The binder covers a patch of helices and loops on a metal-binding protein from Cyanophyceae, with a neighbouring strand at its edge. The binder is an antibody Fv, with heavy (HC) and light (LC) chains each numbered sequentially. Residues without a chain label belong to the target.

Target: MSKPVLFVCQSCNLSSQKDLEPPLGISLVNRLNEINSDKFVVQAIECLWMCERGCVVALCANNLPTYLFTDLPLHEIPEALVKFAELYLNSKGKFIPHSKLPQVLQSAHVARIPAIQAG

Starting design: VH: QVQLVESGGGVVQPGRSLRLSCAASGFTFSDYDMHWVRQTTGKGLEWVAIIDSVGGLKYYADSVKGRLTISRDNSKNTLYLQMNSLRVEDTALYYCAREIEQKSDYDYGLDIWGQGTMVTVSS VL: DIQMTQSPSTLSASVGDRVTITCRASQSVIKVLAWYQQKPGKAPNLLIYKASTLHSGVPSRFSGSGSGTEFTLTISSLQPDDFATYYCQQFNYGYTFGQGTRVEIK

Here is the predicted structure of the unmutated complex.
Amino acid sequence: MSKPVLFVCQSCNLSSQKDLEPPLGISLVNRLNEINSDKFVVQAIECLWMCERGCVVALCANNLPTYLFTDLPLHEIPEALVKFAELYLNSKGKFIPHSKLPQVLQSAHVARIPAIQAG
Amino acid sequence: QVQLVESGGGVVQPGRSLRLSCAASGFTFSDYDMHWVRQTTGKGLEWVAIIDSVGGLKYYADSVKGRLTISRDNSKNTLYLQMNSLRVEDTALYYCAREIEQKSDYDYGLDIWGQGTMVTVSS
Amino acid sequence: DIQMTQSPSTLSASVGDRVTITCRASQSVIKVLAWYQQKPGKAPNLLIYKASTLHSGVPSRFSGSGSGTEFTLTISSLQPDDFATYYCQQFNYGYTFGQGTRVEIK
Repeated sequence: MSKPVLFVCQSCNLSSQKDLEPPLGISLVNRLNEINSDKFVVQAIECLWMCERGCVVALCANNLPTYLFTDLPLHEIPEALVKFAELYLNSKGKFIPHSKLPQVLQSAHVARIPAIQAG
Repeated sequence: QVQLVESGGGVVQPGRSLRLSCAASGFTFSDYDMHWVRQTTGKGLEWVAIIDSVGGLKYYADSVKGRLTISRDNSKNTLYLQMNSLRVEDTALYYCAREIEQKSDYDYGLDIWGQGTMVTVSS
Repeated sequence: DIQMTQSPSTLSASVGDRVTITCRASQSVIKVLAWYQQKPGKAPNLLIYKASTLHSGVPSRFSGSGSGTEFTLTISSLQPDDFATYYCQQFNYGYTFGQGTRVEIK
């Protein structure tokens, strides 16, 4: 199985800080790359079509559900996403309740998209 | 025999500290998320805190944040609750409880409970 | 955290009665809900998890149903051993218990 991929919207800013250069999404990518273990891939992506709800990330893997997070604050988020990725892998596709998310992710909006077979 | 046994309760004055322990036996302690739950006759069961199986994630009820600290020592099969700055409203019977194994989606519940240890906070 | 409201708070019933206890969540908890039975002087016992799955050793007269925000625990034919207090607990938004339902002999 391929490693999980954490997609990070590199063009997103917080709704209160829409004009930052470089966008806060780029800062998030950089921080994640500094602290990431080799268990998942961080991949910057131009847009996830959620610009009004920045910052935005999606964690995906073949045959596992996808978790989309929006309205993420930038601080403390990189460490929380690394911890969530470990939980995601250890769950082996089982449902992760909102209450099990790292604390700072509990304030974000989350959607769980069911897995489809890799084909 | 799967068992949880709490200890460390007692009578203390407001503002003081206590440390509760919960000894686990009969199962692989390091595989399970663990909880503290307290009970009063006036309020029934109240969830207090959770710690994940490796001690990496900890969460607290708002009523105890900053005052109570959950921890575990997997080498000793023991769960702890450090209770600081105790208030009269912390008076309760404190249970430790094991969260069930997640064999499928939505499998959540507390399947093994201790007998509880009483904490009384009074002047 | 969300609110969990049980009804009724107290229920008087006779042996053989069908008993229904409800639990309502202020937000959807999907099926991440457990039911417990507690007898005086004893720790709670897990009856049902995943809203409707009986825990090992629980008599078949107990059943659970519901999803989202409304859940029921049913005892199809009340037995003397079933006079106790019953709690629901959700695990999706915190770990909130309902306030309990005391089932008393009529």

At the outset, HC CDR3 and LC CDR1 gather around Phe95, LC CDR3 runs along His98 and Ser99, and HC Asp33 and HC Glu99 pair with Lys100. Every structure and effect described here is computed from a model of the interface, not measured. The starting design is the first running best.

## Variant 1: HC 56

Is isoleucine in place of HC Gly56 predicted to enhance affinity, reduce it, or be neutral? Neutral. The glycine only grazes Lys83, and isoleucine finds no lasting contact, so its hydrophobic bulk apparently goes unused. The starting design stays.

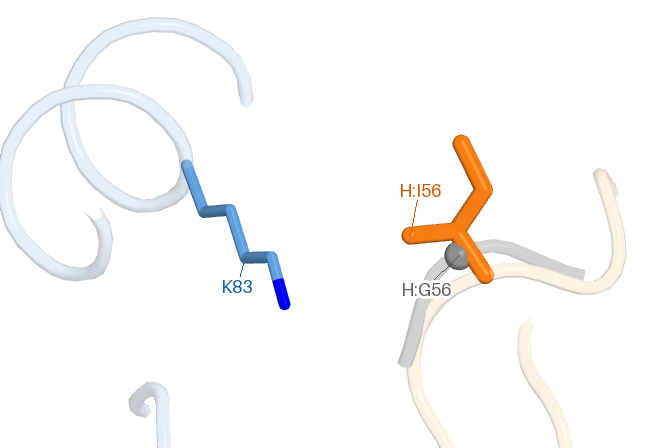
Isoleucine in place of HC Gly56 near Lys83, with the old side chain gray, the new one orange and target residues blue. In every panel, a dashed line is a polar contact in that particular model; some don't hold up in repeat predictions, and the text doesn't count them.

## Variant 2: HC 106 and LC 93

Should I expect isoleucine in place of HC Tyr106, with histidine in place of LC Tyr93, to change predicted binding? Yes, much for the worse. The tyrosines lie against Phe95 and His98 respectively, while the variant cannot be placed reliably on the target. Smaller side chains may cover those rings poorly, but the blame cannot be divided.

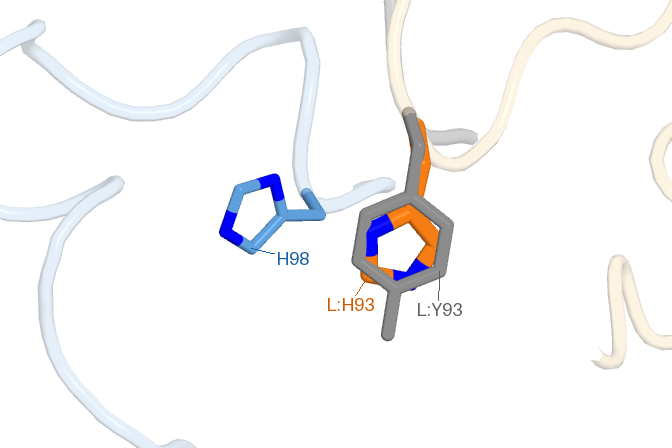
Histidine in place of LC Tyr93, shown with His98.

## Variant 3: HC 57 and LC 95

Can tyrosine in place of HC Leu57, with arginine in place of LC Tyr95, be regarded as beneficial? No, the pair is predicted to be highly detrimental. HC Leu57 only brushes Lys83 and Lys100, whereas LC Tyr95 rests on Ser99 and hydrogen-bonds to its backbone. The variant has no dependable pose. A positive charge near Lys100 is one possible cause.

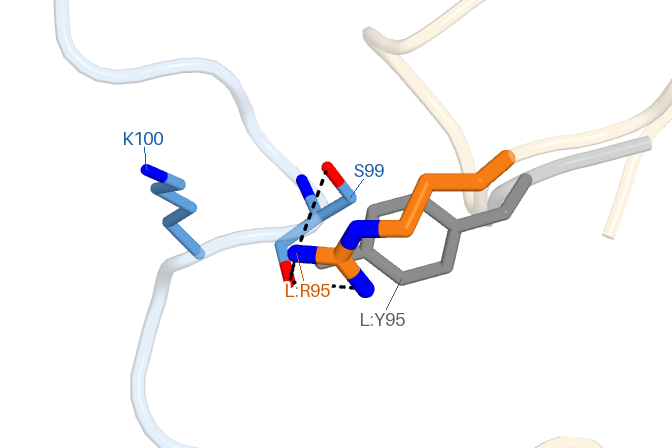
Arginine in place of LC Tyr95, shown with Ser99 and Lys100.

## Variant 4: HC 105 and LC 32

Does phenylalanine in place of HC Asp105, with arginine in place of LC Val32, tend to improve or spoil binding? It is predicted to spoil it badly. HC Asp105 lies against Lys94 and Phe95, hydrogen-bonds to the Phe95 backbone and forms a salt bridge with Arg112. LC Val32 also touches Phe95. The new pose is uncertain, but removing an acid and adding a base plausibly suits this positively charged area poorly.

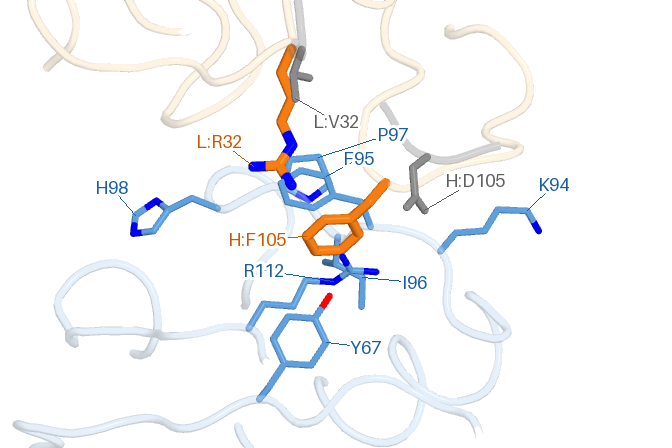
Phenylalanine in place of HC Asp105 and arginine in place of LC Val32, laid onto the earlier pose near Lys94, Phe95 and Arg112.

## Variant 5: LC 91 and 92

With tyrosines in place of LC Phe91 and LC Asn92, does the binder attach better? No, it is predicted to attach less well. The original residues hydrogen-bond through their backbones to Ser99, and LC Asn92 also bonds to the His98 backbone. Larger side chains might disturb this close approach, though the variant's pose is too uncertain to tell.

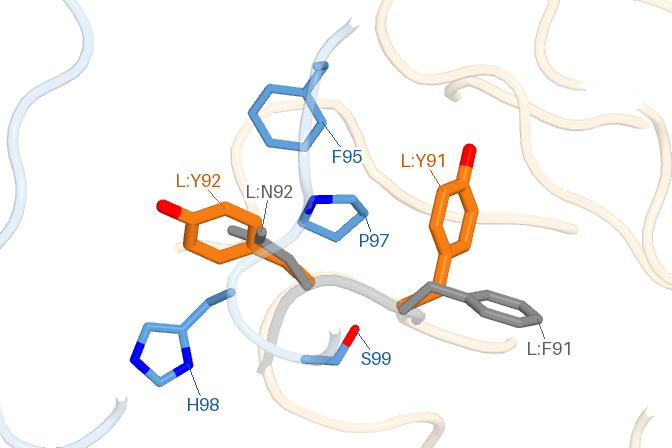
Tyrosines in place of LC Phe91 and LC Asn92, shown with Phe95, Pro97, His98 and Ser99.

## Variant 6: HC 99 and 106

How would you classify threonine in place of HC Glu99, with isoleucine in place of HC Tyr106? As strongly affinity-reducing, by prediction. Threonine cannot reproduce the glutamate's salt bridge to Lys100, and isoleucine lacks the ring that meets Phe95. No reliable pose emerges, and either loss could be responsible.

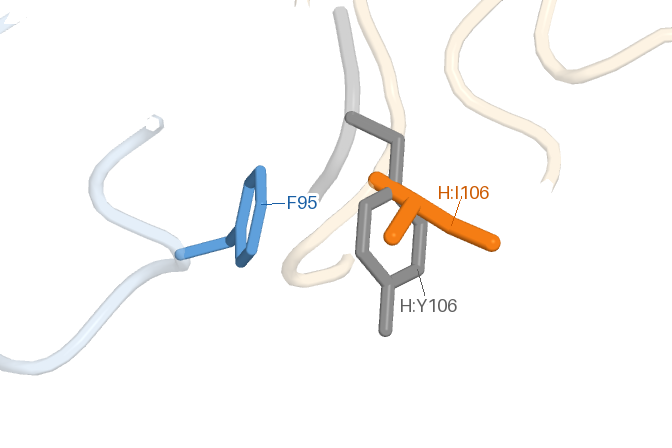
Isoleucine in place of HC Tyr106, shown with Phe95.

## Variant 7: LC 95

Should I expect phenylalanine in place of LC Tyr95 to leave binding intact, or change it? The prediction is a change for the better. Removing the hydroxyl gives up the hydrogen bond to the Ser99 backbone, but the ring now lies against Lys100 as well as Ser99. Elsewhere, HC Leu57 settles onto Leu87. The added packing seems to outweigh the lost bond, and this variant becomes the running best.

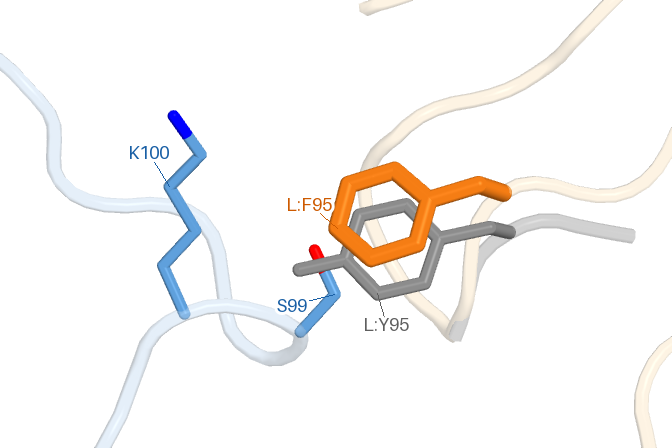
Phenylalanine in place of LC Tyr95, shown with Ser99 and Lys100.

## Variant 8: HC 104 and LC 95

Is proline in place of HC Ser104, with tyrosine in place of LC Phe95, beneficial for engaging the target? No, it is predicted to be very detrimental, and the pose becomes uncertain. The serine scarcely reaches Lys94, while LC Phe95 rests on Ser99 and Lys100. Restoring tyrosine undoes the previous gain. Since the starting design docks with that tyrosine, proline probably adds harm by constraining HC CDR3.

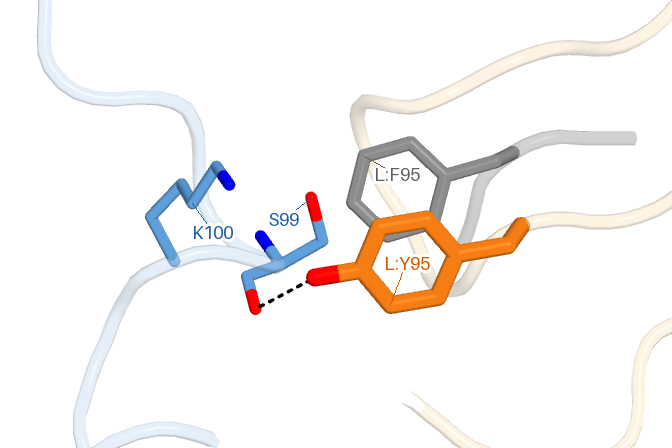
Tyrosine in place of LC Phe95, shown with Ser99 and Lys100.

## Variant 9: HC 105 and LC 92

Would tryptophan in place of HC Asp105, with serine in place of LC Asn92, improve or spoil binding? It is expected to spoil it severely. The aspartate holds Phe95 and Arg112, and the asparagine hydrogen-bonds to the backbone at His98 and Ser99. The variant has no trustworthy placement. Losing the Arg112 salt bridge may matter, but neither substitution is tested alone.

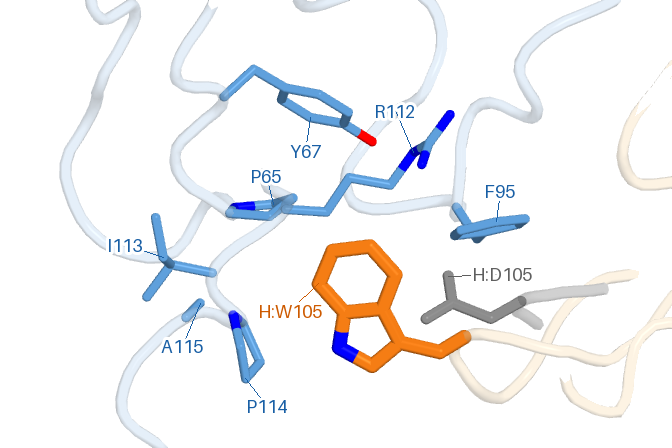
Tryptophan in place of HC Asp105, shown with Tyr67, Phe95 and Arg112.

## Variant 10: HC 57 and 59

After phenylalanine in place of HC Leu57 and glycine in place of HC Tyr59, does the binder attach better? No, about as before in the prediction. Glycine gives up the tyrosine's packing on Lys100 and its hydrogen bond to the Leu101 backbone. HC position 57 trades contact with Leu87 for Lys100, so the new ring may compensate for the missing one. The running best is unchanged.

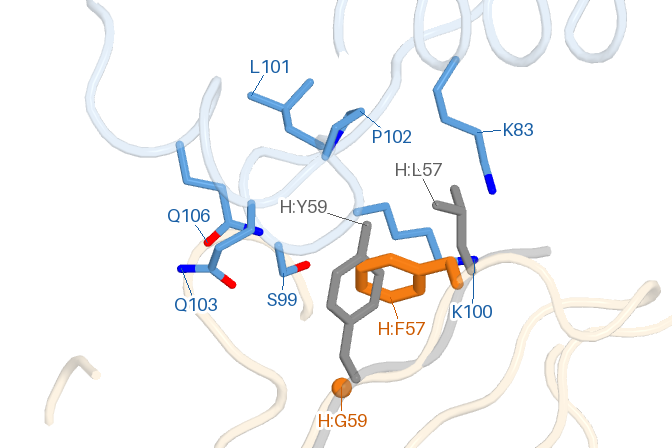
Phenylalanine in place of HC Leu57 and glycine in place of HC Tyr59, shown with Lys100, Leu101, Pro102 and Gln103.

## Variant 11: HC 56

Is aspartate in place of HC Gly56 affinity-enhancing, affinity-reducing, or neutral? It is computed to be neutral. Glycine has no stable contact here. Aspartate brings a like charge near Glu86, and HC Leu57 loses Leu87. Both look unfavorable, so the contacts do not explain the even result. Glycine stays.

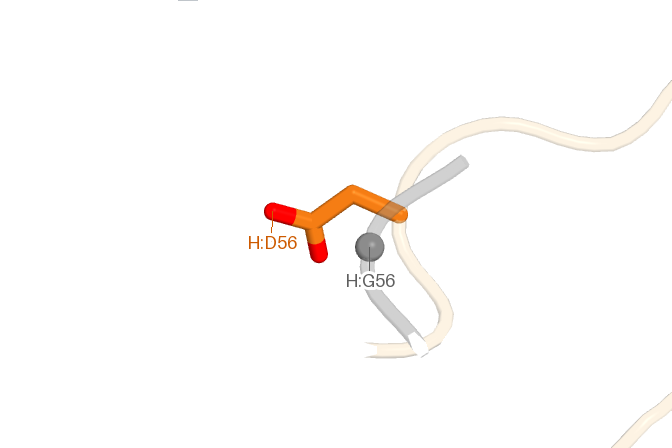
Aspartate in place of HC Gly56, with no target residue close enough to be drawn.

## Variant 12: HC 104 and 106

Should I expect tryptophan in place of HC Ser104, with valine in place of HC Tyr106, to leave binding intact? No, predicted binding becomes far worse. The serine hardly meets Lys94, but the tyrosine presses on Phe95, and the variant cannot be positioned with confidence. Every variant lacking HC Tyr106 fares badly, suggesting its ring matters, although each carries another substitution.

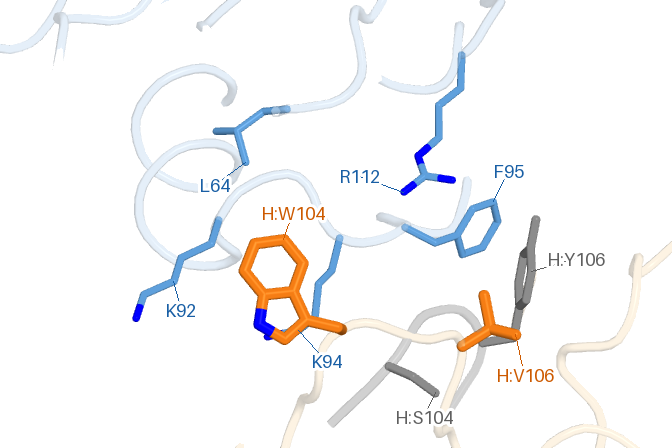
Tryptophan in place of HC Ser104 and valine in place of HC Tyr106, laid onto the earlier pose near Lys94, Phe95 and Arg112.

## Variant 13: LC 92

Can tryptophan in place of LC Asn92 be considered beneficial? No, it is predicted to be sharply detrimental. Tryptophan spreads over Phe95, Pro97 and His98 and keeps the backbone bond to Ser99, but the asparagine's hydrogen bonds to His98 disappear. LC Ile30 and LC Val32 also lose Phe95. The large ring appears to displace better contacts than it makes.

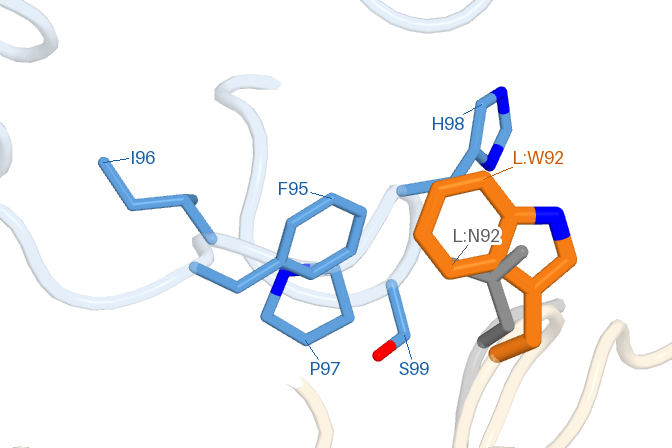
Tryptophan in place of LC Asn92, shown with Phe95, Pro97, His98 and Ser99.

## Variant 14: HC 52 and 104

Does leucine in place of HC Asp52, with glutamate in place of HC Ser104, tend to improve or spoil binding? It is predicted to improve it. The aspartate has no consistent contact, whereas leucine nestles against Leu87 and Lys100. HC Val54 now meets Leu87 and Asn90, and the HC Gly55 backbone hydrogen-bonds to Glu86. Glutamate, like serine, only skims Lys94. Hydrophobic packing against the helix is a plausible explanation, but the substitutions are not separated, and both enter the running best.

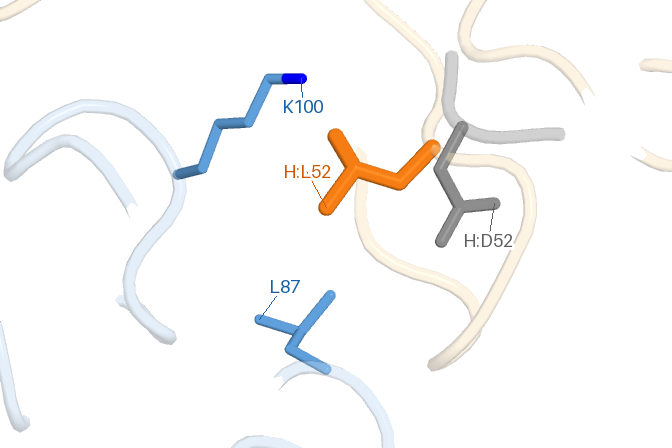
Leucine in place of HC Asp52, shown with Leu87 and Lys100.

## Variant 15: HC 99 and 108

With glutamine in place of HC Glu99 and asparagine in place of HC Tyr108, does the binder hold on better? No, its predicted hold is much weaker. The salt bridge to Lys100 becomes a hydrogen bond. The tyrosine bonds to the Phe95 backbone and lies on Pro97 and Lys100, while the shorter asparagine keeps no steady contact. Lost charge and lost reach may both contribute.

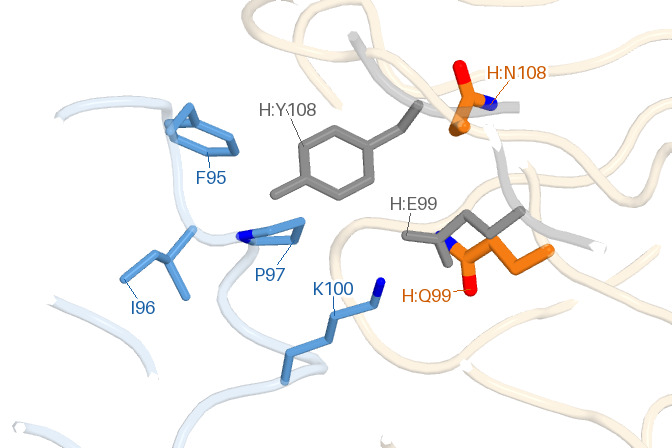
Glutamine in place of HC Glu99 and asparagine in place of HC Tyr108, shown with Phe95, Pro97 and Lys100.

## Variant 16: HC 102 and LC 32

Where would you class tyrosine in place of HC Gln102, with isoleucine in place of LC Val32? As affinity-reducing, by prediction. Tyrosine keeps the glutamine's contacts with Lys94 and the Phe95 backbone, adding packing on Ser91 and hydrogen bonding to Lys94. Isoleucine meets Phe95 as valine does. However, HC Gly55 loses its bond to Glu86, perhaps reflecting a shifted fit. The contacts only partly explain the decline, and neither substitution is kept.

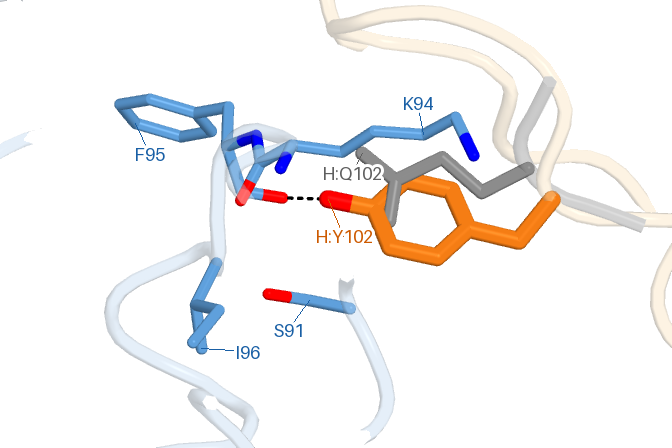
Tyrosine in place of HC Gln102, shown with Ser91, Lys94 and Phe95.

## What this target wants

The overall best is variant 14, carrying HC Leu52, HC Glu104 and LC Phe95. It is predicted to bind far better than the starting design, with moderate confidence in the modelled interface.

Final design: VH: QVQLVESGGGVVQPGRSLRLSCAASGFTFSDYDMHWVRQTTGKGLEWVAIILSVGGLKYYADSVKGRLTISRDNSKNTLYLQMNSLRVEDTALYYCAREIEQKEDYDYGLDIWGQGTMVTVSS VL: DIQMTQSPSTLSASVGDRVTITCRASQSVIKVLAWYQQKPGKAPNLLIYKASTLHSGVPSRFSGSGSGTEFTLTISSLQPDDFATYYCQQFNYGFTFGQGTRVEIK

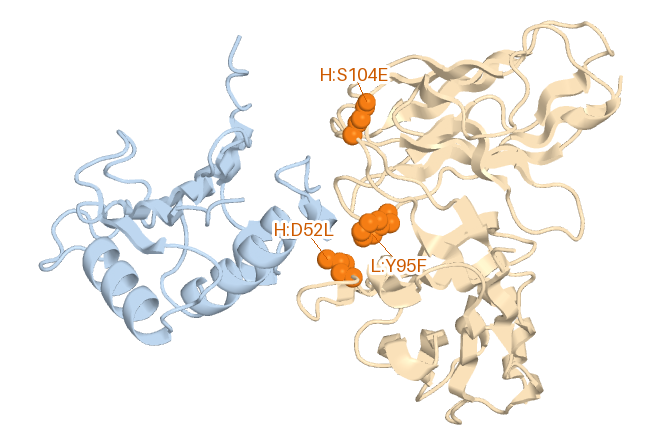
The whole final complex, with the target pale blue, the binder pale orange and side chains that differ from the start as orange spheres.

The predictions favor surrounding Lys100 with acids at HC 33 and 99 for its charge, and with HC Leu52, HC Tyr108 and LC Phe95 for its hydrocarbon stem. At LC 95, phenylalanine is preferred to tyrosine. Leu87 on the helix appears to suit aliphatic side chains at HC 52, 54 and 57.

Around the target's Phe95, they favor keeping HC Tyr106, LC Ile30 and LC Val32 for packing, with HC Gln102, Asp105 and Tyr108 bonding to its backbone and the aspartate also pairing with Arg112. Along His98 and Ser99, they favor compact, polar LC Asn92 between aromatic neighbours. HC 56 gains nothing from either replacement tried.

The predictions argue against tryptophan at LC 92 and, less certainly because the substitutions come in pairs, against removing the acids at HC 99 and 105, shrinking the HC CDR3 tyrosines, putting proline at HC 104, or placing arginine at LC 32 or 95.